The target is the DUF306 domain-containing protein from Bacteroides pyogenes.

Target sequence: MKNKKMMFGLVFSLLLLSSCKNTKNTVTMSELKGEWNIVEVNRQEVSANPLPFIGFDTEEKRIYGNSGCNRIMGGFRLSNKNDKIELEEIAGTMMACPDMELETNVLKALSEASRIRHGDEEDEIILSDKSGNPVILLKKKTHE

Starting minibinder sequence: DEFDEEYLKELQKPGADPEEIMRYVRENFGDSFSEKSLKAIKEYIEKHPDEGPIVPVKPRKKQ

This is the structural model for those sequences.
Amino acid sequence: MKNKKMMFGLVFSLLLLSSCKNTKNTVTMSELKGEWNIVEVNRQEVSANPLPFIGFDTEEKRIYGNSGCNRIMGGFRLSNKNDKIELEEIAGTMMACPDMELETNVLKALSEASRIRHGDEEDEIILSDKSGNPVILLKKKTHE
Amino acid sequence: DEFDEEYLKELQKPGADPEEIMRYVRENFGDSFSEKSLKAIKEYIEKHPDEGPIVPVKPRKKQ
């Protein structure tokens, strides 16, 4: 007729166990390896075809790819302790491209990148500036 | 500044001398780029003579 108090404690315990589910806190070197499409710059969708991209050669600690129609290369460092990244010594071709604003925005965003984290999807990585503002959204190229 | 940009445009033309390109790169960026990076730039230029050269994107600085 009464005495519903005993069910109260068991339900609360189970709910607490399910609430704290973080994926990995930091992006590992193994996860970063490979080629990534640049799908957003400063939260604006990139509509170029083909998309600009960046590849990470984690054995040599180097990057390669393009900023639109120009090729890029450089180096990088990834801090496993605190999700920091630095893209260094970037070089690129200097062809006149139909969308030079895209070229400039990609290169500037790469130069501002200093933080790295997982995106909302498992194949996404977000590069952010020092304040944590997203500057580049990366989406892993499909296998091929 | 103006002169450097105009000279760089000359280096971007197909058939530019790779040694001249690398001299420009080393004079303007040699202190900020490692020898590994400078070698990679030189190798790219030598392998792609019909494309414009690959050069450092970030100038040393603007004051």

Every structure and binding outcome here comes from a computed prediction of the interface, not from a measurement.

## Round 1: E6D+Y44F

E6D+Y44F makes essentially no difference to predicted complex formation, so the starting design remains the baseline. Binder position 6, in helix 1, has no steady target contact with either side chain. In helix 3, Y44 rests against target R71 and M73 and hydrogen bonds to R71. Phenylalanine keeps the packing but loses that bond, which suggests that the hydroxyl is dispensable here.

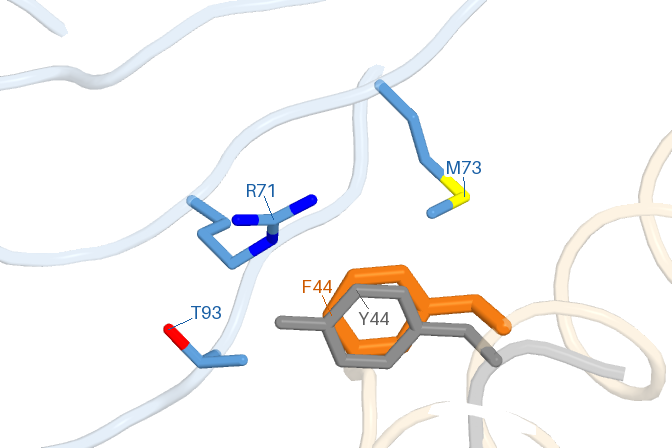
Y44F beside target R71, M73 and T93, with the old side chain in gray, the new one in orange and target residues in blue. Throughout, dashed lines are the polar contacts of just the one model drawn; only those that persist from model to model count as bonds in the text.

## Round 2: I54T+P56G

The binder with I54T+P56G is predicted to bind far less avidly than the baseline. Its loop residue I54 lies against target M73, A91 and G92, while P56, in the strand, only grazes target I90 and A91. The variant cannot be placed reliably on the target. Threonine may be too polar for this patch, or glycine may loosen the strand.

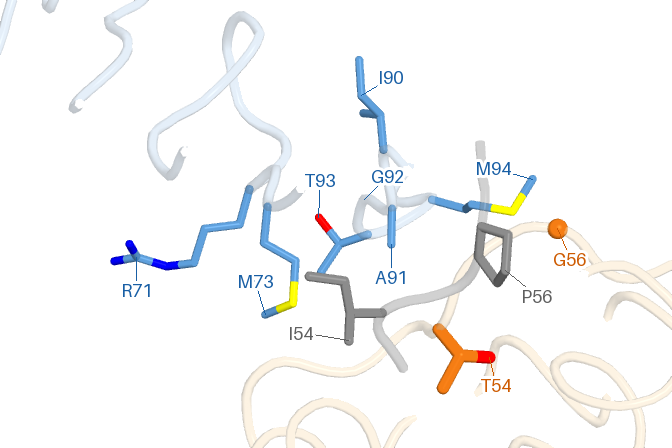
I54T+P56G overlaid on the earlier design's pose, near target M73, I90, A91 and G92.

## Round 3: S37Y+P53T

Adding S37Y+P53T is expected to make binding much weaker. In binder helix 3, S37 hydrogen bonds to target R62 and E89, while the loop residue P53 just brushes target G92, T93 and M94. No dependable complex emerges for the variant. Tyrosine may be too bulky for serine's place, though losing proline's rigidity could also matter.

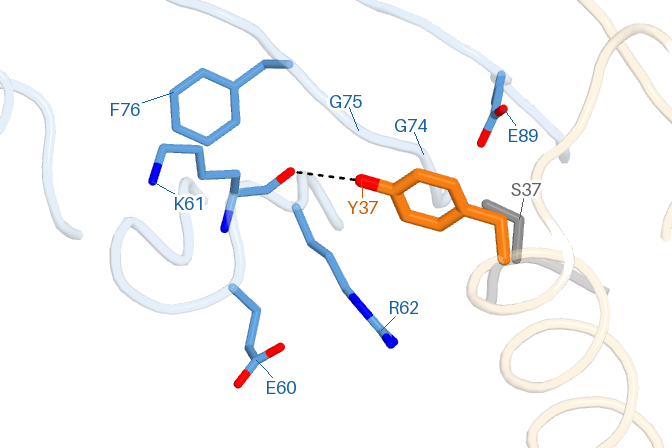
S37Y with target residues including E60, R62, G74 and E89.

## Round 4: A40G+V57M

For A40G+V57M, the predicted consequence is a loss in complex formation. The binder's strand residue V57 pairs its backbone with target I90 and packs against I90 and A91. A40, in helix 3, scarcely reaches target M73. The variant's placement is uncertain, but glycine could destabilize the helix, and flexible methionine may support the strand less well than beta-branched valine.

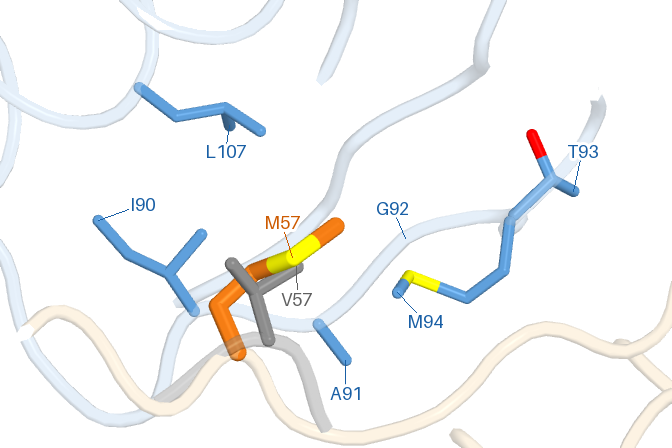
V57M with target residues including I90, A91 and L107.

## Round 5: I54V+K58R

The binder with I54V+K58R is expected to bind about as avidly as the baseline, so neither substitution is kept. Although one carbon smaller, V54 reaches target M73, A91 and G92, as isoleucine does. In the binder's strand, K58 has no steady partner, whereas R58 touches and hydrogen bonds to target S111. An extra hydrogen bond need not bring a better prediction.

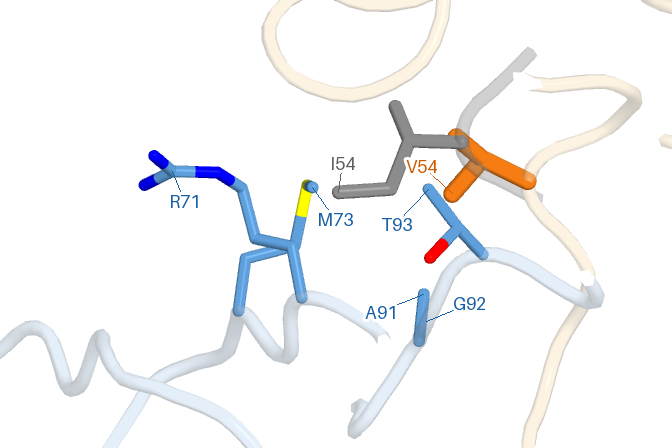
I54V with target R71, M73, A91, G92 and T93.

## Round 6: E51D

Adding E51D is predicted to tighten binding, and this design becomes the baseline. The binder's loop residue E51 has no steady target contact, and the shorter aspartate only skims target T93 and M95. Meanwhile, binder F33 loses its packing against target E89 and I90, and binder I41 leaves target A91. The gain belongs to this one substitution, but the contacts do not explain it.

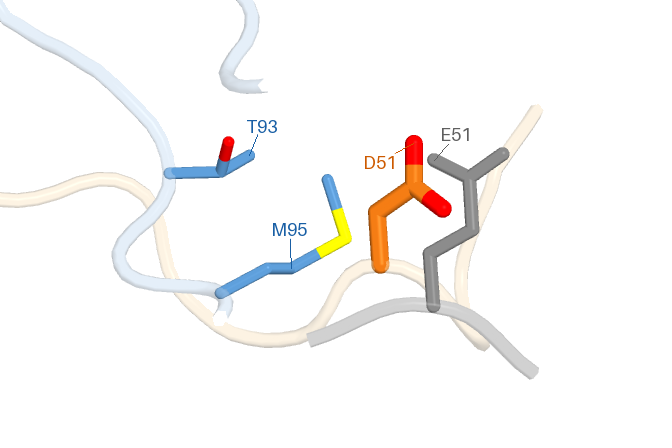
E51D with target T93 and M95.

## Round 7: V55I+V57I

V55I+V57I brings a predicted gain in complex formation, and both substitutions enter the baseline. These strand positions keep their partners. Binder residue 55 pairs its backbone with target G92 and leans on M94, while residue 57 pairs with target I90 and packs against I90, A91 and L107.

Isoleucine preserves the branching that suits a strand and may fill this nonpolar surface better, though neither substitution can be credited alone. Elsewhere, binder F33 and S37 gain packing against target E89 and binder I41 returns to target A91, while binder I54 loses target M73.

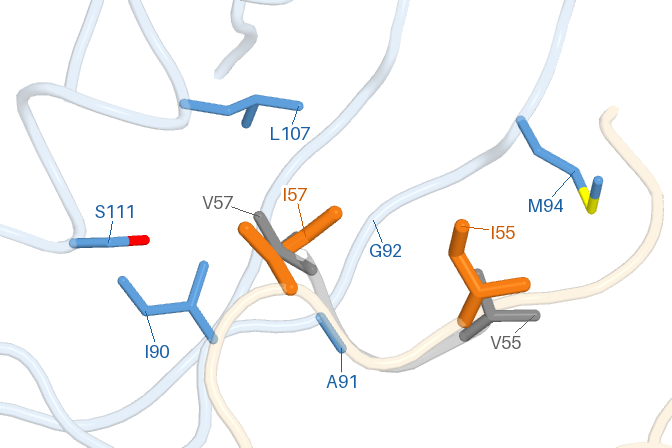
V55I+V57I with target I90, A91, G92, M94, L107 and S111.

## Round 8: F33Y+Y44F

The binder with F33Y+Y44F is predicted to bind much less avidly than the baseline. Its loop residue F33 lies against target E89 and A91. Tyrosine exchanges A91 for target I90 and hydrogen bonds to that residue's backbone. At binder position 44, phenylalanine keeps target R71 but loses M73. A new salt bridge from binder D51 to target R71 does not rescue the design.

Because the pair containing Y44F is neutral in round 1, suspicion falls on F33Y, although the baseline has since changed.

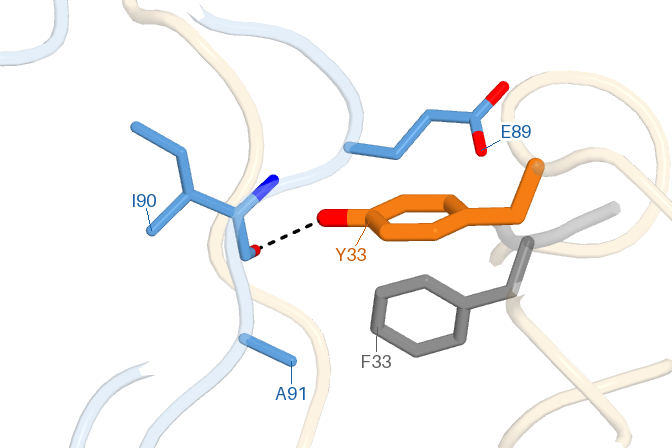
F33Y with target E89, I90 and A91.

## Round 9: F33Y+I41V

Adding F33Y+I41V is expected to weaken binding greatly. Binder Y33 again trades target A91 for packing against I90 and a hydrogen bond to its backbone. In helix 3, I41 rests on target A91, but the shorter valine hardly reaches A91 or M73. Binder K36 gains a salt bridge to target E60.

Both pairs containing F33Y fare poorly, perhaps because the hydroxyl displaces the ring or is costly to strip of water. Neither pair isolates it, however.

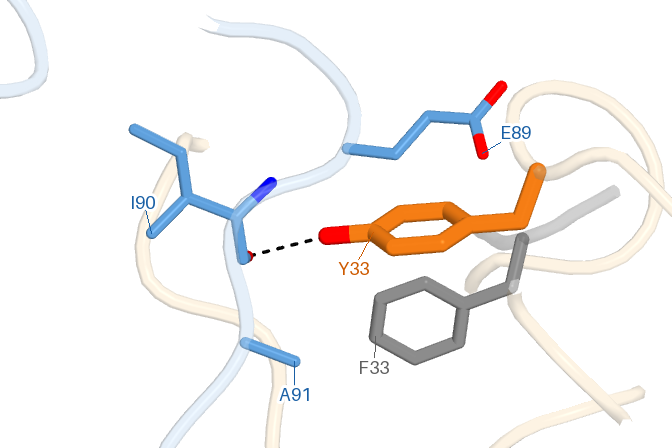
F33Y beside target E89, I90 and A91.

## Round 10: I57Y

The computed consequence of I57Y is a large loss in complex formation. Tyrosine keeps the binder strand's backbone bond to target I90 and still packs against I90 and L107, but it leaves A91 and reaches S111. Binder F33 also loses target A91, and at target M94, binder L8 loses its packing and Q12 swaps a hydrogen bond for packing. The ring seems too large to fit without disturbing the wider interface.

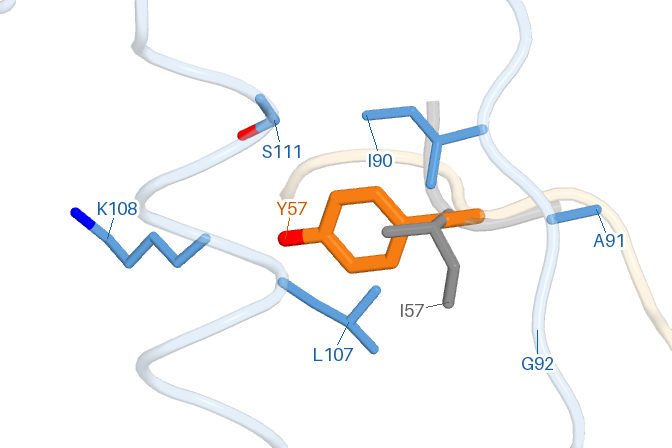
I57Y with target residues including I90, A91, L107 and S111.

## Round 11: K58R+R60Y

The binder with K58R+R60Y is expected to bind less avidly than the baseline. Unlike in round 5, binder K58 is now well engaged: it hydrogen bonds to the backbone of target L87, pairs its own backbone with target E89 and I90, and packs against I90. R60, in the following loop, rests on target E89. Neither replacement holds a steady contact, suggesting that this end of the binder comes loose.

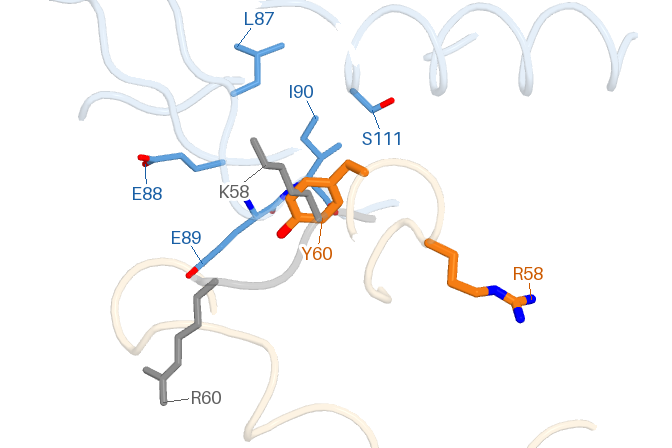
K58R+R60Y, with the old binder overlaid on the new pose, near target L87, E88, E89, I90 and S111.

## Round 12: S37F+I54P

Adding S37F+I54P is predicted to make binding far weaker. Binder F37 spreads over target G74, E89, I90 and A91 but cannot make serine's hydrogen bonds to target R62 and E89. Binder P54 keeps target A91 and G92 and exchanges T93 for M73. In helix 1, L8 and Q12 lose contacts with target M94.

As in round 3, a ring at position 37 may crowd a site suited to a small polar group, although proline could also strain the loop.

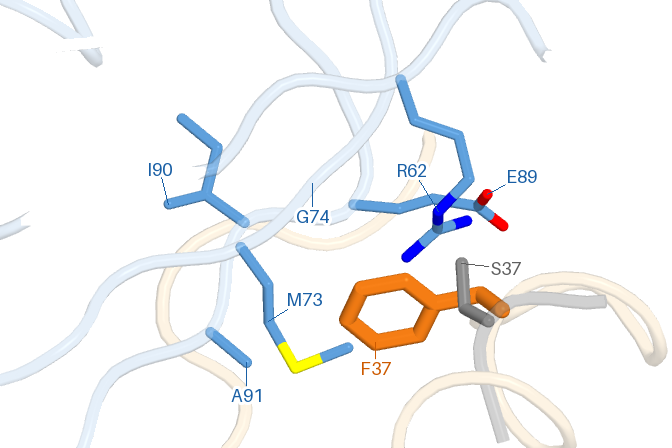
S37F with target R62, M73, G74, E89, I90 and A91.

## Round 13: I54V

I54V gives a predicted gain in complex formation and joins the baseline. This binder loop residue stays against target A91 and G92 but moves from T93 to M73, whose nonpolar side chain may be a better partner. The same substitution shows no benefit in round 5, where it accompanies K58R and isoleucine already reaches M73. Its value therefore appears to depend on the surrounding design.

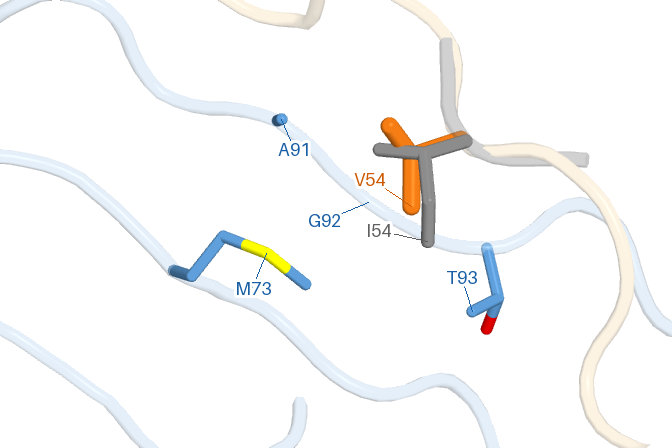
I54V with target M73, A91, G92 and T93.

## Round 14: L8F+I55V

The binder with L8F+I55V is predicted to bind more avidly than the baseline and replaces it. Position 8 in helix 1 and position 55 in the strand both press on target M94 before and after, and the backbone bond from 55 to target G92 persists. A larger ring paired with a smaller strand residue may fit the methionine better, but their contributions cannot be separated. Position 55 is now back to its original valine.

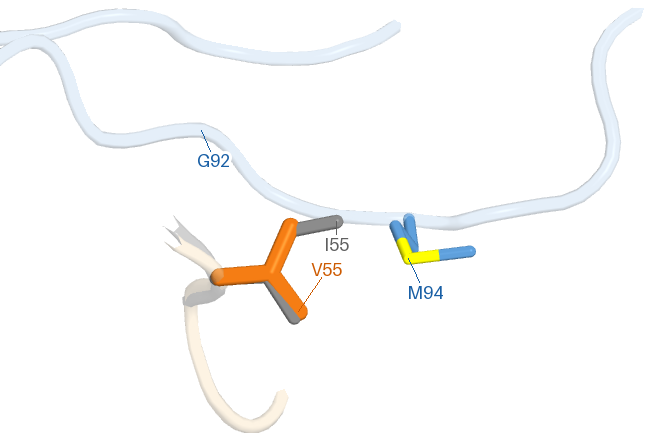
I55V with target G92 and M94.

## Round 15: F33H

Adding F33H is expected to weaken binding sharply. Binder F33 packs against target E89 and A91, whereas the histidine variant has no reliable placement on the target. This single change shows that the position matters. Together with the tyrosine variants, it suggests that a wholly nonpolar ring suits the site better than one bearing polar atoms.

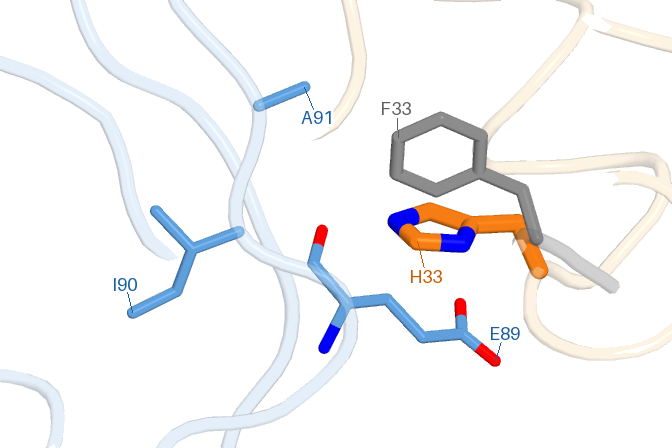
F33H with target E89, I90 and A91.

## Round 16: F8G+I41E

For F8G+I41E, the prediction is a large loss in complex formation. Glycine at binder position 8 gives up nearly all contact with target M94 and may destabilize helix 1. Binder E41 replaces packing against target A91 with a salt bridge to target R71. Binder F33 and S37 also lose packing against target E89, and target M73 meets binder F33 instead of Y44. The new charge pair apparently cannot repay the lost packing, though either substitution could be responsible.

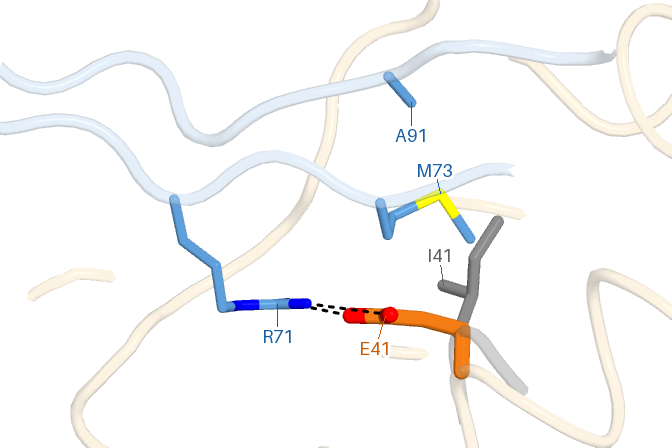
I41E with target R71, M73 and A91.

## The final design

The best design is the baseline from round 14. It carries L8F+E51D+I54V+V57I, has a confidently modelled interface and is predicted to bind far better than the starting design.

Final sequence: DEFDEEYFKELQKPGADPEEIMRYVRENFGDSFSEKSLKAIKEYIEKHPDDGPVVPIKPRKKQ

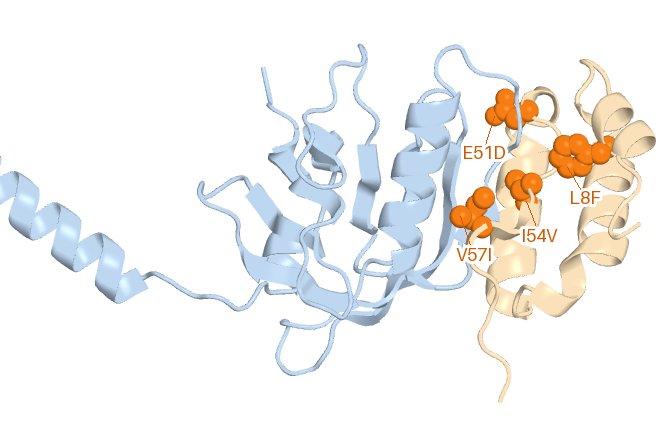
The whole final complex, with the target in pale blue, the binder in pale orange and side chains that differ from the start as orange spheres.

## What this target wants

The predictions favor a binder strand whose positions 55, 57 and 58 pair with the target backbone at E89, I90 and G92. Compact, branched, nonpolar side chains suit this region: V54 against target M73 and A91, and I57 against target I90, A91 and L107. Binder F8 and V55 together cover target M94, whose backbone hydrogen bonds to binder Q12.

Around this core, the favored binder keeps phenylalanine at 33, a small hydrogen-bonding serine at 37 facing target E89, nonpolar isoleucine at 41 and an aromatic ring at 44. It also retains K58 and R60, near target E86 and E89, and prefers aspartate at 51 for reasons the contacts leave unclear.

The clearest things to avoid are histidine at 33 and tyrosine at 57. Paired substitutions also caution against tyrosine at 33, rings at 37, a shorter or charged residue at 41, threonine or proline at 54, and glycine in the helices or strand. New hydrogen bonds and salt bridges do not rescue predicted binding in the variants that disturb the packing around target A91 and M94.